Designing a nanobody against a TonB C-terminal domain-containing protein

The target, a TonB C-terminal domain-containing protein from Acidobacteriota: MRSGVLYLAFILALSFHLAHAQNTTVSSSSERKVSSRVAPVYPELARKMHIHGVVKVEATVRPNGSVKSSRVLGGSPVLVEAAQDAVSKWKFEQAQSETTEIVQVGFEGSQ

The starting nanobody, numbered sequentially rather than by an antibody scheme: QVQLQESGGGLVQAGGSLRLSCAASGNTFSVRFIGWYRQAPGKEREFVAAIQRSGNLYYADSVKGRFTISRDNAKNTVYLQMNSLKPEDTAVYYCASLRNAYWGQGTQVTVSS

Modelled complex:
Amino acid sequence: MRSGVLYLAFILALSFHLAHAQNTTVSSSSERKVSSRVAPVYPELARKMHIHGVVKVEATVRPNGSVKSSRVLGGSPVLVEAAQDAVSKWKFEQAQSETTEIVQVGFEGSQ
Amino acid sequence: QVQLQESGGGLVQAGGSLRLSCAASGNTFSVRFIGWYRQAPGKEREFVAAIQRSGNLYYADSVKGRFTISRDNAKNTVYLQMNSLKPEDTAVYYCASLRNAYWGQGTQVTVSS
Repeated sequence: MRSGVLYLAFILALSFHLAHAQNTTVSSSSERKVSSRVAPVYPELARKMHIHGVVKVEATVRPNGSVKSSRVLGGSPVLVEAAQDAVSKWKFEQAQSETTEIVQVGFEGSQ
Repeated sequence: QVQLQESGGGLVQAGGSLRLSCAASGNTFSVRFIGWYRQAPGKEREFVAAIQRSGNLYYADSVKGRFTISRDNAKNTVYLQMNSLKPEDTAVYYCASLRNAYWGQGTQVTVSS
């Protein structure tokens, strides 16, 4: 009877720790600092149409701080490629492993 | 310079389908990000859909689930498949290079009830 209870508690505790660790792991990649920024080029169409706003970009960053790839999480379609082009030239602080970083790229009106 | 030529517009009954084509010529930089806008009489041009050379897709909420944008990079052509058409989709449809503000001449789409 005690052996069966011990196995159940071990399994439940292991499952809880694994789930907890997975949640913690997901949250740990968001705090890597940017060491060098490149400003985006305001797209001509966006300027002519007076489109402004913020593009949210998810960057995959190599251990050495260079950007490996990116995808857009949100923003005006006319701005998204300019934001990705800029982020592709950013540098982040070095880390021990590849990380995923969420950054925002702003486009103010050019009136 | 970039030149954009739309085709495939016409008259269709509500619930029908049309496929628009946008043939692009020019440097590869300018054809990386091509989209569709539309303009109904008395209204401003509004965004419909766009596609990056990488395959990333963007849609206006009003057309999601009904329109599909695609591209054939070998032909430098972008397609807009328009299904479940509504009278509200009636407009002149323009192809555009989103990077540098080149526009095609437009193609008329008319959806009758």

All structures and binding outcomes here are computed, not measured.

1. Problem: What is the net effect on binding when the starting nanobody takes Ala101→Gly in CDR3? Solution: A predicted gain. The start has no dependable binding position, whereas this variant docks with the Gly101 backbone hydrogen-bonded to target Lys48. Losing the methyl group may let the loop bend or approach more closely. This becomes the working design.

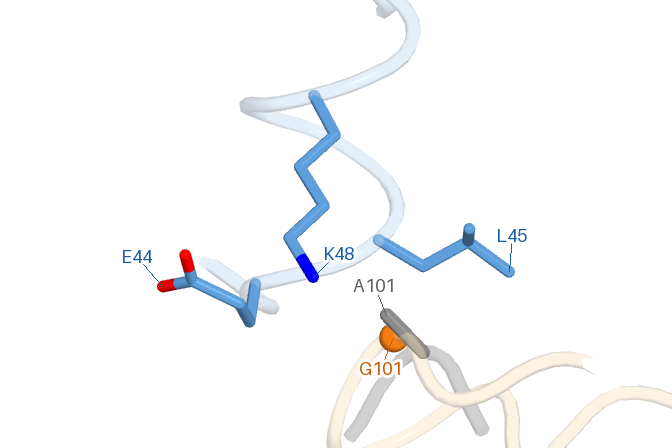
Ala101→Gly near target Glu44, Leu45 and Lys48, with the old side chain gray, the new one orange and target residues blue. The close-ups each come from a single predicted structure, whose polar contacts are dashed; some don't hold up in repeat predictions, and the text doesn't count them.

2. Problem: State how Phe33→Leu in CDR1, together with Arg99→Lys in CDR3, alters the interaction. Solution: The predicted interaction is greatly diminished. Phe33 rests against target Pro77, Val80 and Glu81, and Arg99 forms salt bridges with target Glu81 and Asp85. The variant cannot be placed reliably despite keeping the positive charge, and neither mutation can be singled out. Both are dropped.

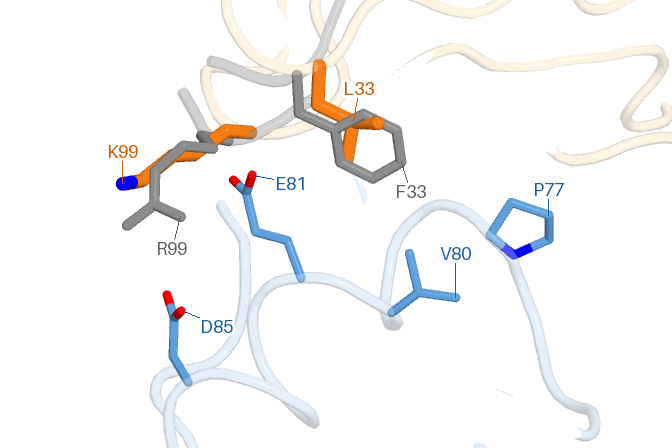
Phe33→Leu and Arg99→Lys, with target Pro77, Val80, Glu81 and Asp85.

3. Problem: Is Gly101→Lys bad news for binding? Solution: Yes, predicted binding suffers badly. The glycine's backbone bond to target Lys48 gives way to an uncertain docking. A long, positive side chain may crowd this spot or repel that lysine, and Gly101 stays.

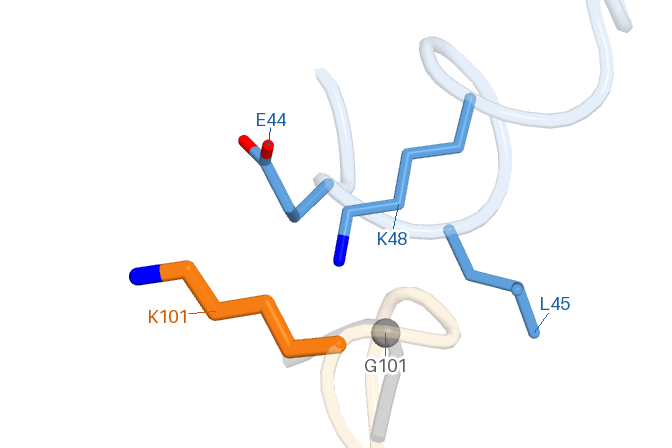
Gly101→Lys laid onto the earlier pose, near target Glu44, Leu45 and Lys48.

4. Problem: How would binding shift if the binder took on Tyr58→Phe in CDR2? Solution: It is expected to weaken sharply. Tyr58 lies against target Pro77 and Val80, and with phenylalanine no clear arrangement emerges. Only a hydroxyl is removed, so a polar group may help here, though the tyrosine's contacts do not show why. The mutation is discarded.

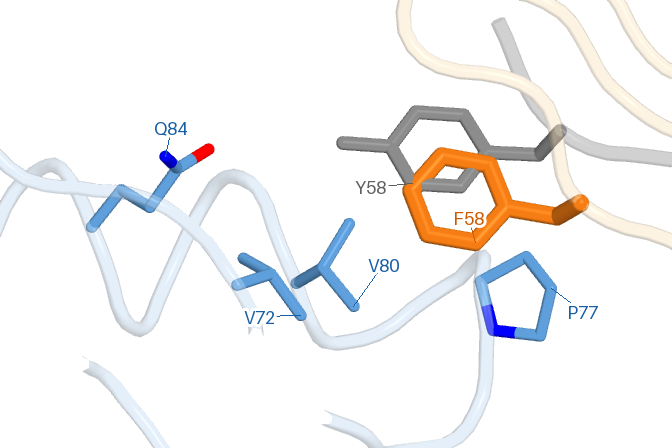
Tyr58→Phe, with target Val72, Pro77, Val80 and Gln84.

5. Problem: Tell me if Leu98→Glu in CDR3 compromises binding. Solution: Yes, severely, in the prediction. Leu98 nestles against target Leu45 and Val78, while the glutamate variant finds no convincing fit. Burying a charge against these hydrophobic side chains is probably costly. The working design is unchanged.

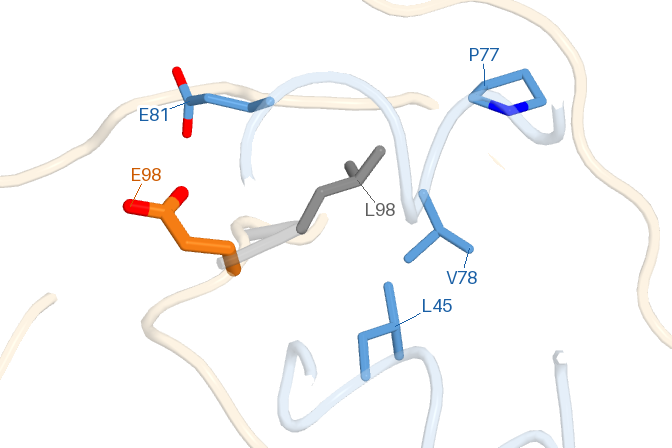
Leu98→Glu laid onto the earlier pose, near target Leu45, Pro77, Val78 and Glu81.

6. Problem: What is the net effect of combining Tyr58→Gln with Leu98→Phe? Solution: A net gain in predicted binding. Gln58 gives up the tyrosine's contact with target Val80, but still touches target Pro77 and hydrogen-bonds to its backbone. Phe98 keeps the leucine's contacts with target Leu45 and Val78 and adds a backbone-to-backbone bond with Leu45.

Elsewhere, binder Arg53 gains a backbone bond to target Glu81, binder Ala96 replaces Tyr37 against target Leu45, and binder Phe33 leaves target Pro77 and Val80. A polar residue at 58 and a larger hydrophobic one at 98 both seem suitable, but the credit cannot be divided. Both enter the working design.

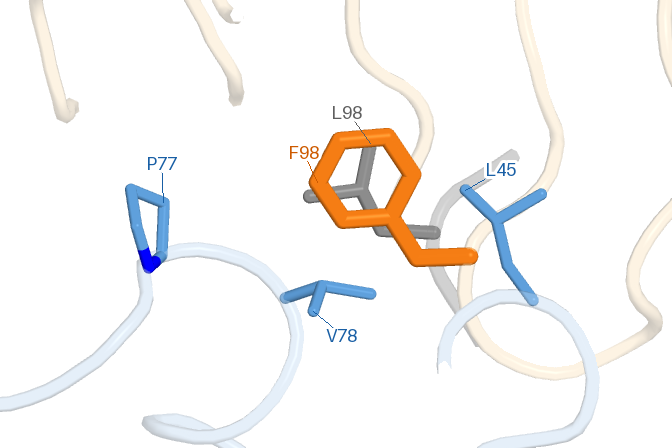
Leu98→Phe, with target Leu45, Pro77 and Val78.

7. Problem: State how Arg99→Tyr alters the interaction. Solution: It leaves the predicted interaction about the same. In the current working design, Arg99 contributes only a backbone bond to target Glu44. Tyrosine keeps it, lies against target Pro43, Glu81 and Ala82, and hydrogen-bonds to Asp85 and the Ala82 backbone. The added contacts bring no clear benefit, so Arg99 remains.

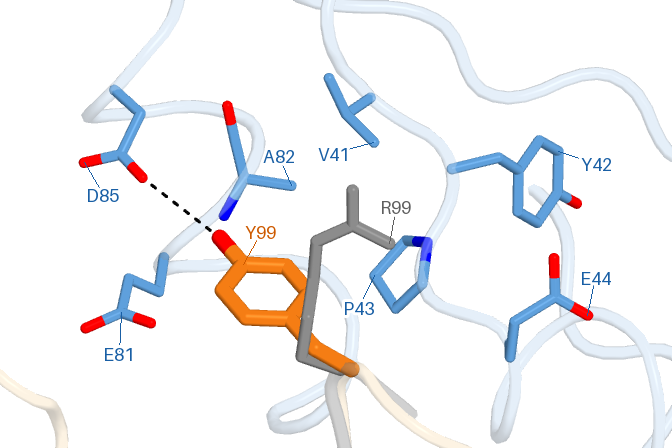
Arg99→Tyr, with target Pro43, Glu44, Glu81, Ala82 and Asp85.

8. Problem: Is Gln52→Lys in CDR2 bad news for binding? Solution: Yes, computed binding falls steeply. Gln52 sits against target Glu81, so a positive charge might seem welcome, yet the variant has no trustworthy placement. Lysine may be too long or too costly to bury here. Gln52 is kept.

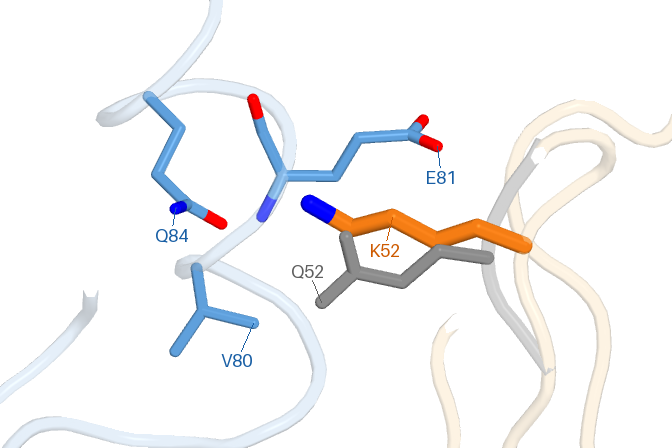
Gln52→Lys laid onto the earlier pose, near target Val80, Glu81 and Gln84.

9. Problem: How would binding shift with Gly101→Asp? Solution: It is predicted to weaken greatly. Aspartate could in principle pair with target Lys48, which the glycine backbone already binds, but the docking becomes unreliable. With both charges faring poorly, space or backbone shape seems the likelier constraint. Glycine stays.

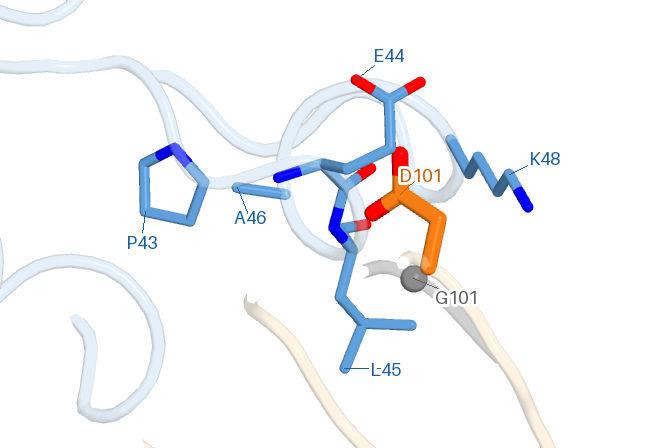
Gly101→Asp laid onto the earlier pose, near target Glu44, Leu45 and Lys48.

10. Problem: Tell me if Phe33→Ala compromises binding. Solution: It doesn't; it strengthens predicted binding considerably. Phe33 by now touches only target Glu81, and alanine keeps that contact while adding a hydrogen bond from its backbone. Binder Gln52 now bonds to the backbone of target Pro77 and meets Val80, and binder Tyr37 returns to target Leu45. Binder Arg53 and Gln58 lose their hydrogen bonds to target Glu81 and Pro77, respectively. Removing the ring plausibly lets the nanobody settle closer to the helix. Ala33 joins the working design.

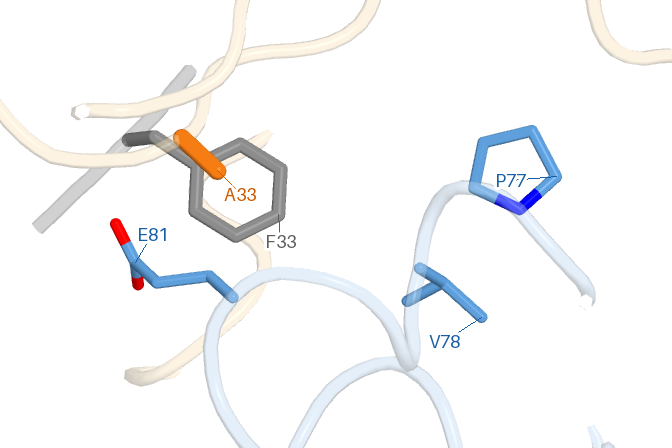
Phe33→Ala, with target Pro77, Val78 and Glu81.

11. Problem: What is the net effect of Gln58→Lys with Phe98→Ala? Solution: A large predicted loss. Gln58 touches target Pro77, while Phe98 covers target Leu45, Pro77 and Val78 and makes backbone bonds with Glu44 and Leu45. The variant lacks a well-defined position. Alanine probably leaves the hydrophobic patch unfilled, but the lysine may also be responsible. Neither is kept.

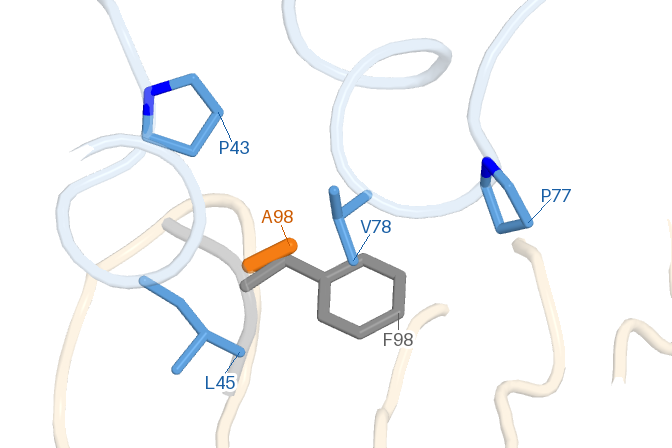
Phe98→Ala, with target Pro43, Leu45, Pro77 and Val78.

12. Problem: State how Gly101→Asp alters the interaction now that Ala33 is in place. Solution: The predicted interaction is again much diminished. This time the variant docks, trading the glycine's backbone bond for a salt bridge with target Lys48 and contacts with Glu44 and Leu45. Binder Arg53 also pairs with target Glu81. However, binder Tyr37 loses target Leu45 and Met49, and binder Ala96 loses Leu45. The new salt bridges apparently cannot repay the lost hydrophobic contact, and Gly101 stays.

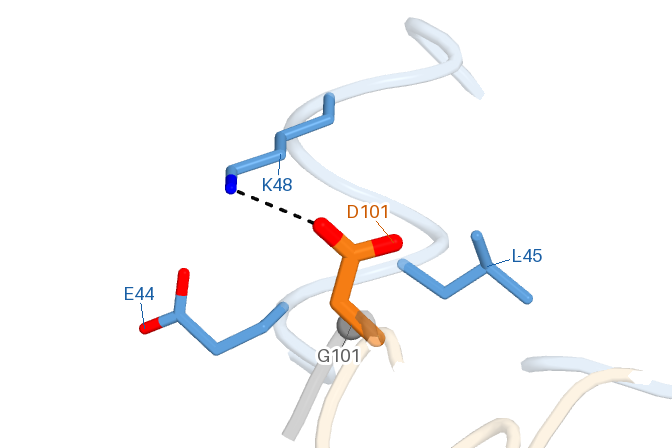
Gly101→Asp, with target Glu44, Leu45 and Lys48.

13. Problem: Is Gln52→Val together with Gly101→Tyr bad news for binding? Solution: Yes, predicted binding suffers heavily. Valine cannot make the glutamine's side-chain bond to the target Pro77 backbone, and tyrosine adds bulk where glycine bonds to target Lys48. No credible complex results, and this trial alone cannot apportion the loss. Both are set aside.

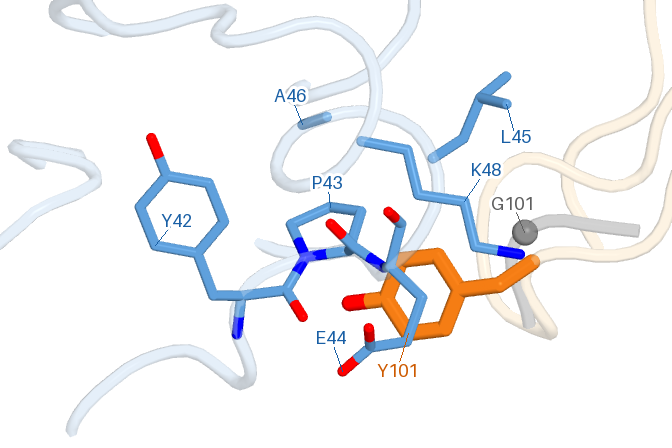
Gly101→Tyr laid onto the earlier pose, near target Glu44, Leu45 and Lys48.

14. Problem: How would binding shift with Gln52→Val alone? Solution: It is expected to weaken. Valine touches target Glu81 but loses the glutamine's bond to Pro77 and its contact with Val80. Binder Arg53 gains a backbone bond to target Glu81, apparently too little compensation. Position 52 seems to suit a neutral hydrogen-bond donor, and Gln52 remains.

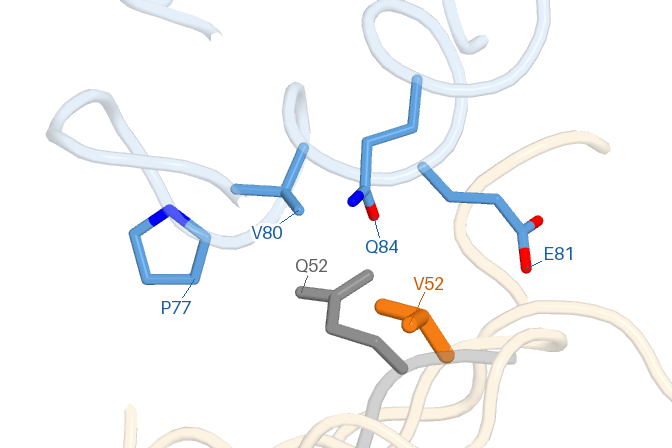
Gln52→Val, with target Pro77, Val80, Glu81 and Gln84.

15. Problem: Tell me if Arg53→Gly in CDR2 compromises binding. Solution: No, predicted binding is essentially intact. Arg53 leans on target Glu81 and forms a salt bridge with Asp85, whereas glycine offers only a backbone bond to Glu81. The salt bridge therefore looks dispensable. With no clear gain, the working design keeps Arg53.

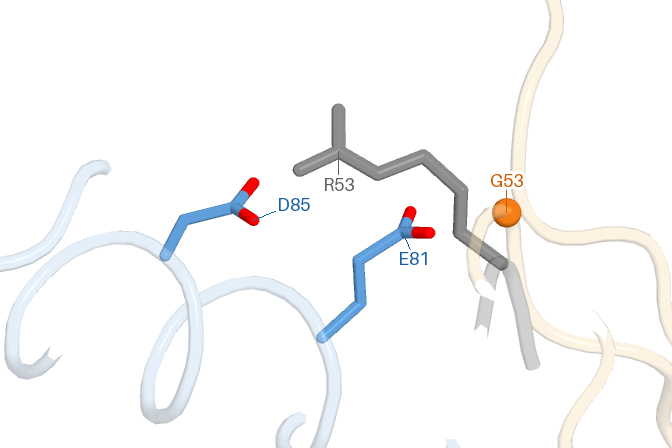
Arg53→Gly, with target Glu81 and Asp85.

16. Problem: What is the net effect of Phe98→Trp? Solution: A large loss in predicted binding. Tryptophan keeps the phenylalanine's backbone bonds and its contacts with target Leu45, Pro77 and Val78. Elsewhere, binder Ala33 no longer rests on target Glu81 and binder Gln52 loses its bond to target Pro77, although binder Arg53 gains a backbone bond and a salt bridge to Glu81. The larger ring may wedge the neighboring loops away. Phe98 stays.

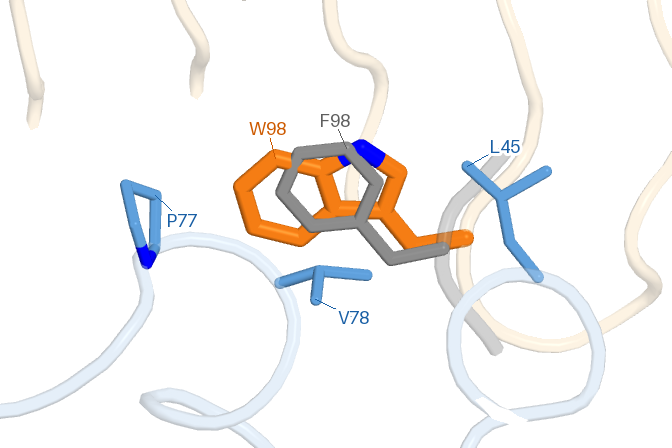
Phe98→Trp, with target Leu45, Pro77 and Val78.

17. Problem: State how Gly101→Tyr alone alters the interaction. Solution: The modelled interaction is greatly diminished. Tyrosine lies against target Glu44, Leu45 and Lys48, and binder Arg53 gains a salt bridge with target Glu81. But the glycine's backbone bond to Lys48 disappears, as does the one from binder Phe98 to Glu44. The ring probably displaces CDR3, so it is not adopted.

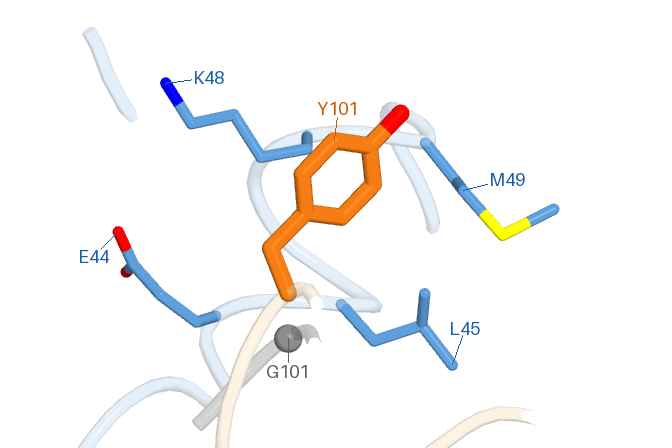
Gly101→Tyr, with target Glu44, Leu45, Lys48 and Met49.

18. Problem: Is Ala33→Leu with Gly101→Thr bad news for binding? Solution: Yes, predicted binding drops sharply. Ala33 and Gly101 make backbone bonds to target Glu81 and Lys48, respectively, and enlarging both leaves the docking unresolved. Crowding is plausible at either site, but their effects cannot be separated. Both mutations are dropped.

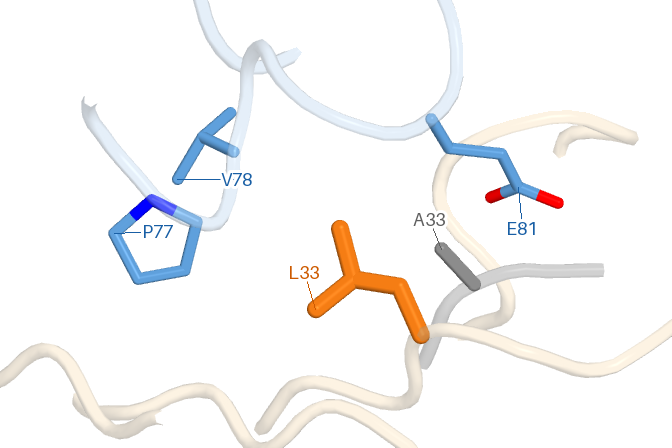
Ala33→Leu, with target Pro77, Val78 and Glu81.

The best design overall comes from trial 10 and carries Phe33→Ala, Tyr58→Gln, Leu98→Phe and Ala101→Gly. It has a confidently modelled interface and is predicted to bind far better than the start.

Its sequence: QVQLQESGGGLVQAGGSLRLSCAASGNTFSVRAIGWYRQAPGKEREFVAAIQRSGNLQYADSVKGRFTISRDNAKNTVYLQMNSLKPEDTAVYYCASFRNGYWGQGTQVTVSS

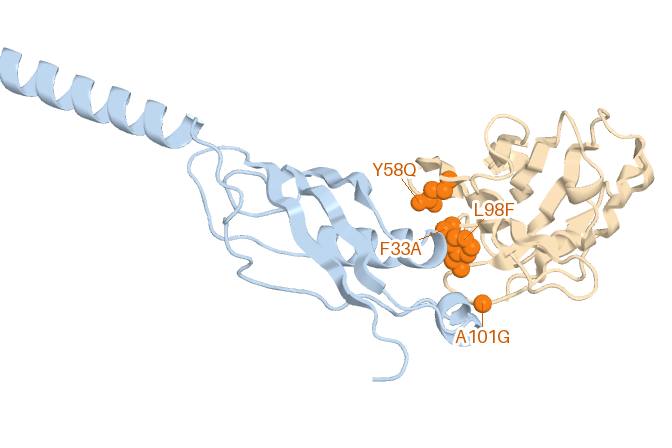
The final complex, with the target pale blue, the binder pale orange and side chains that differ from the start as orange spheres.

What does this target want from a binder? The predictions favor hydrophobic cover for its helical residues Leu45, Met49, Pro77 and Val78. Binder Phe98 lies at the center, supported by Ala96 and the framework residues Tyr37, Phe47 and Trp103. They also favor a close backbone approach, with binder residues 98, 99 and 101 bonding to target Glu44, Leu45 and Lys48, and residue 33 to target Glu81. That calls for glycine at 101 and a small side chain such as alanine at 33. Beside target Pro77, neutral, polar glutamine suits 52 and is compatible with 58.

Binder Arg32 and Arg53 meet the target's acidic Glu81 and Asp85, though Arg53 appears replaceable, as does Arg99 by tyrosine on an earlier design. The predictions argue against any side chain tried at 101, glutamate or tryptophan at 98, lysine or valine at 52, and phenylalanine at 58. Extra salt bridges bring no predicted benefit here when they cost hydrophobic contact or backbone bonds.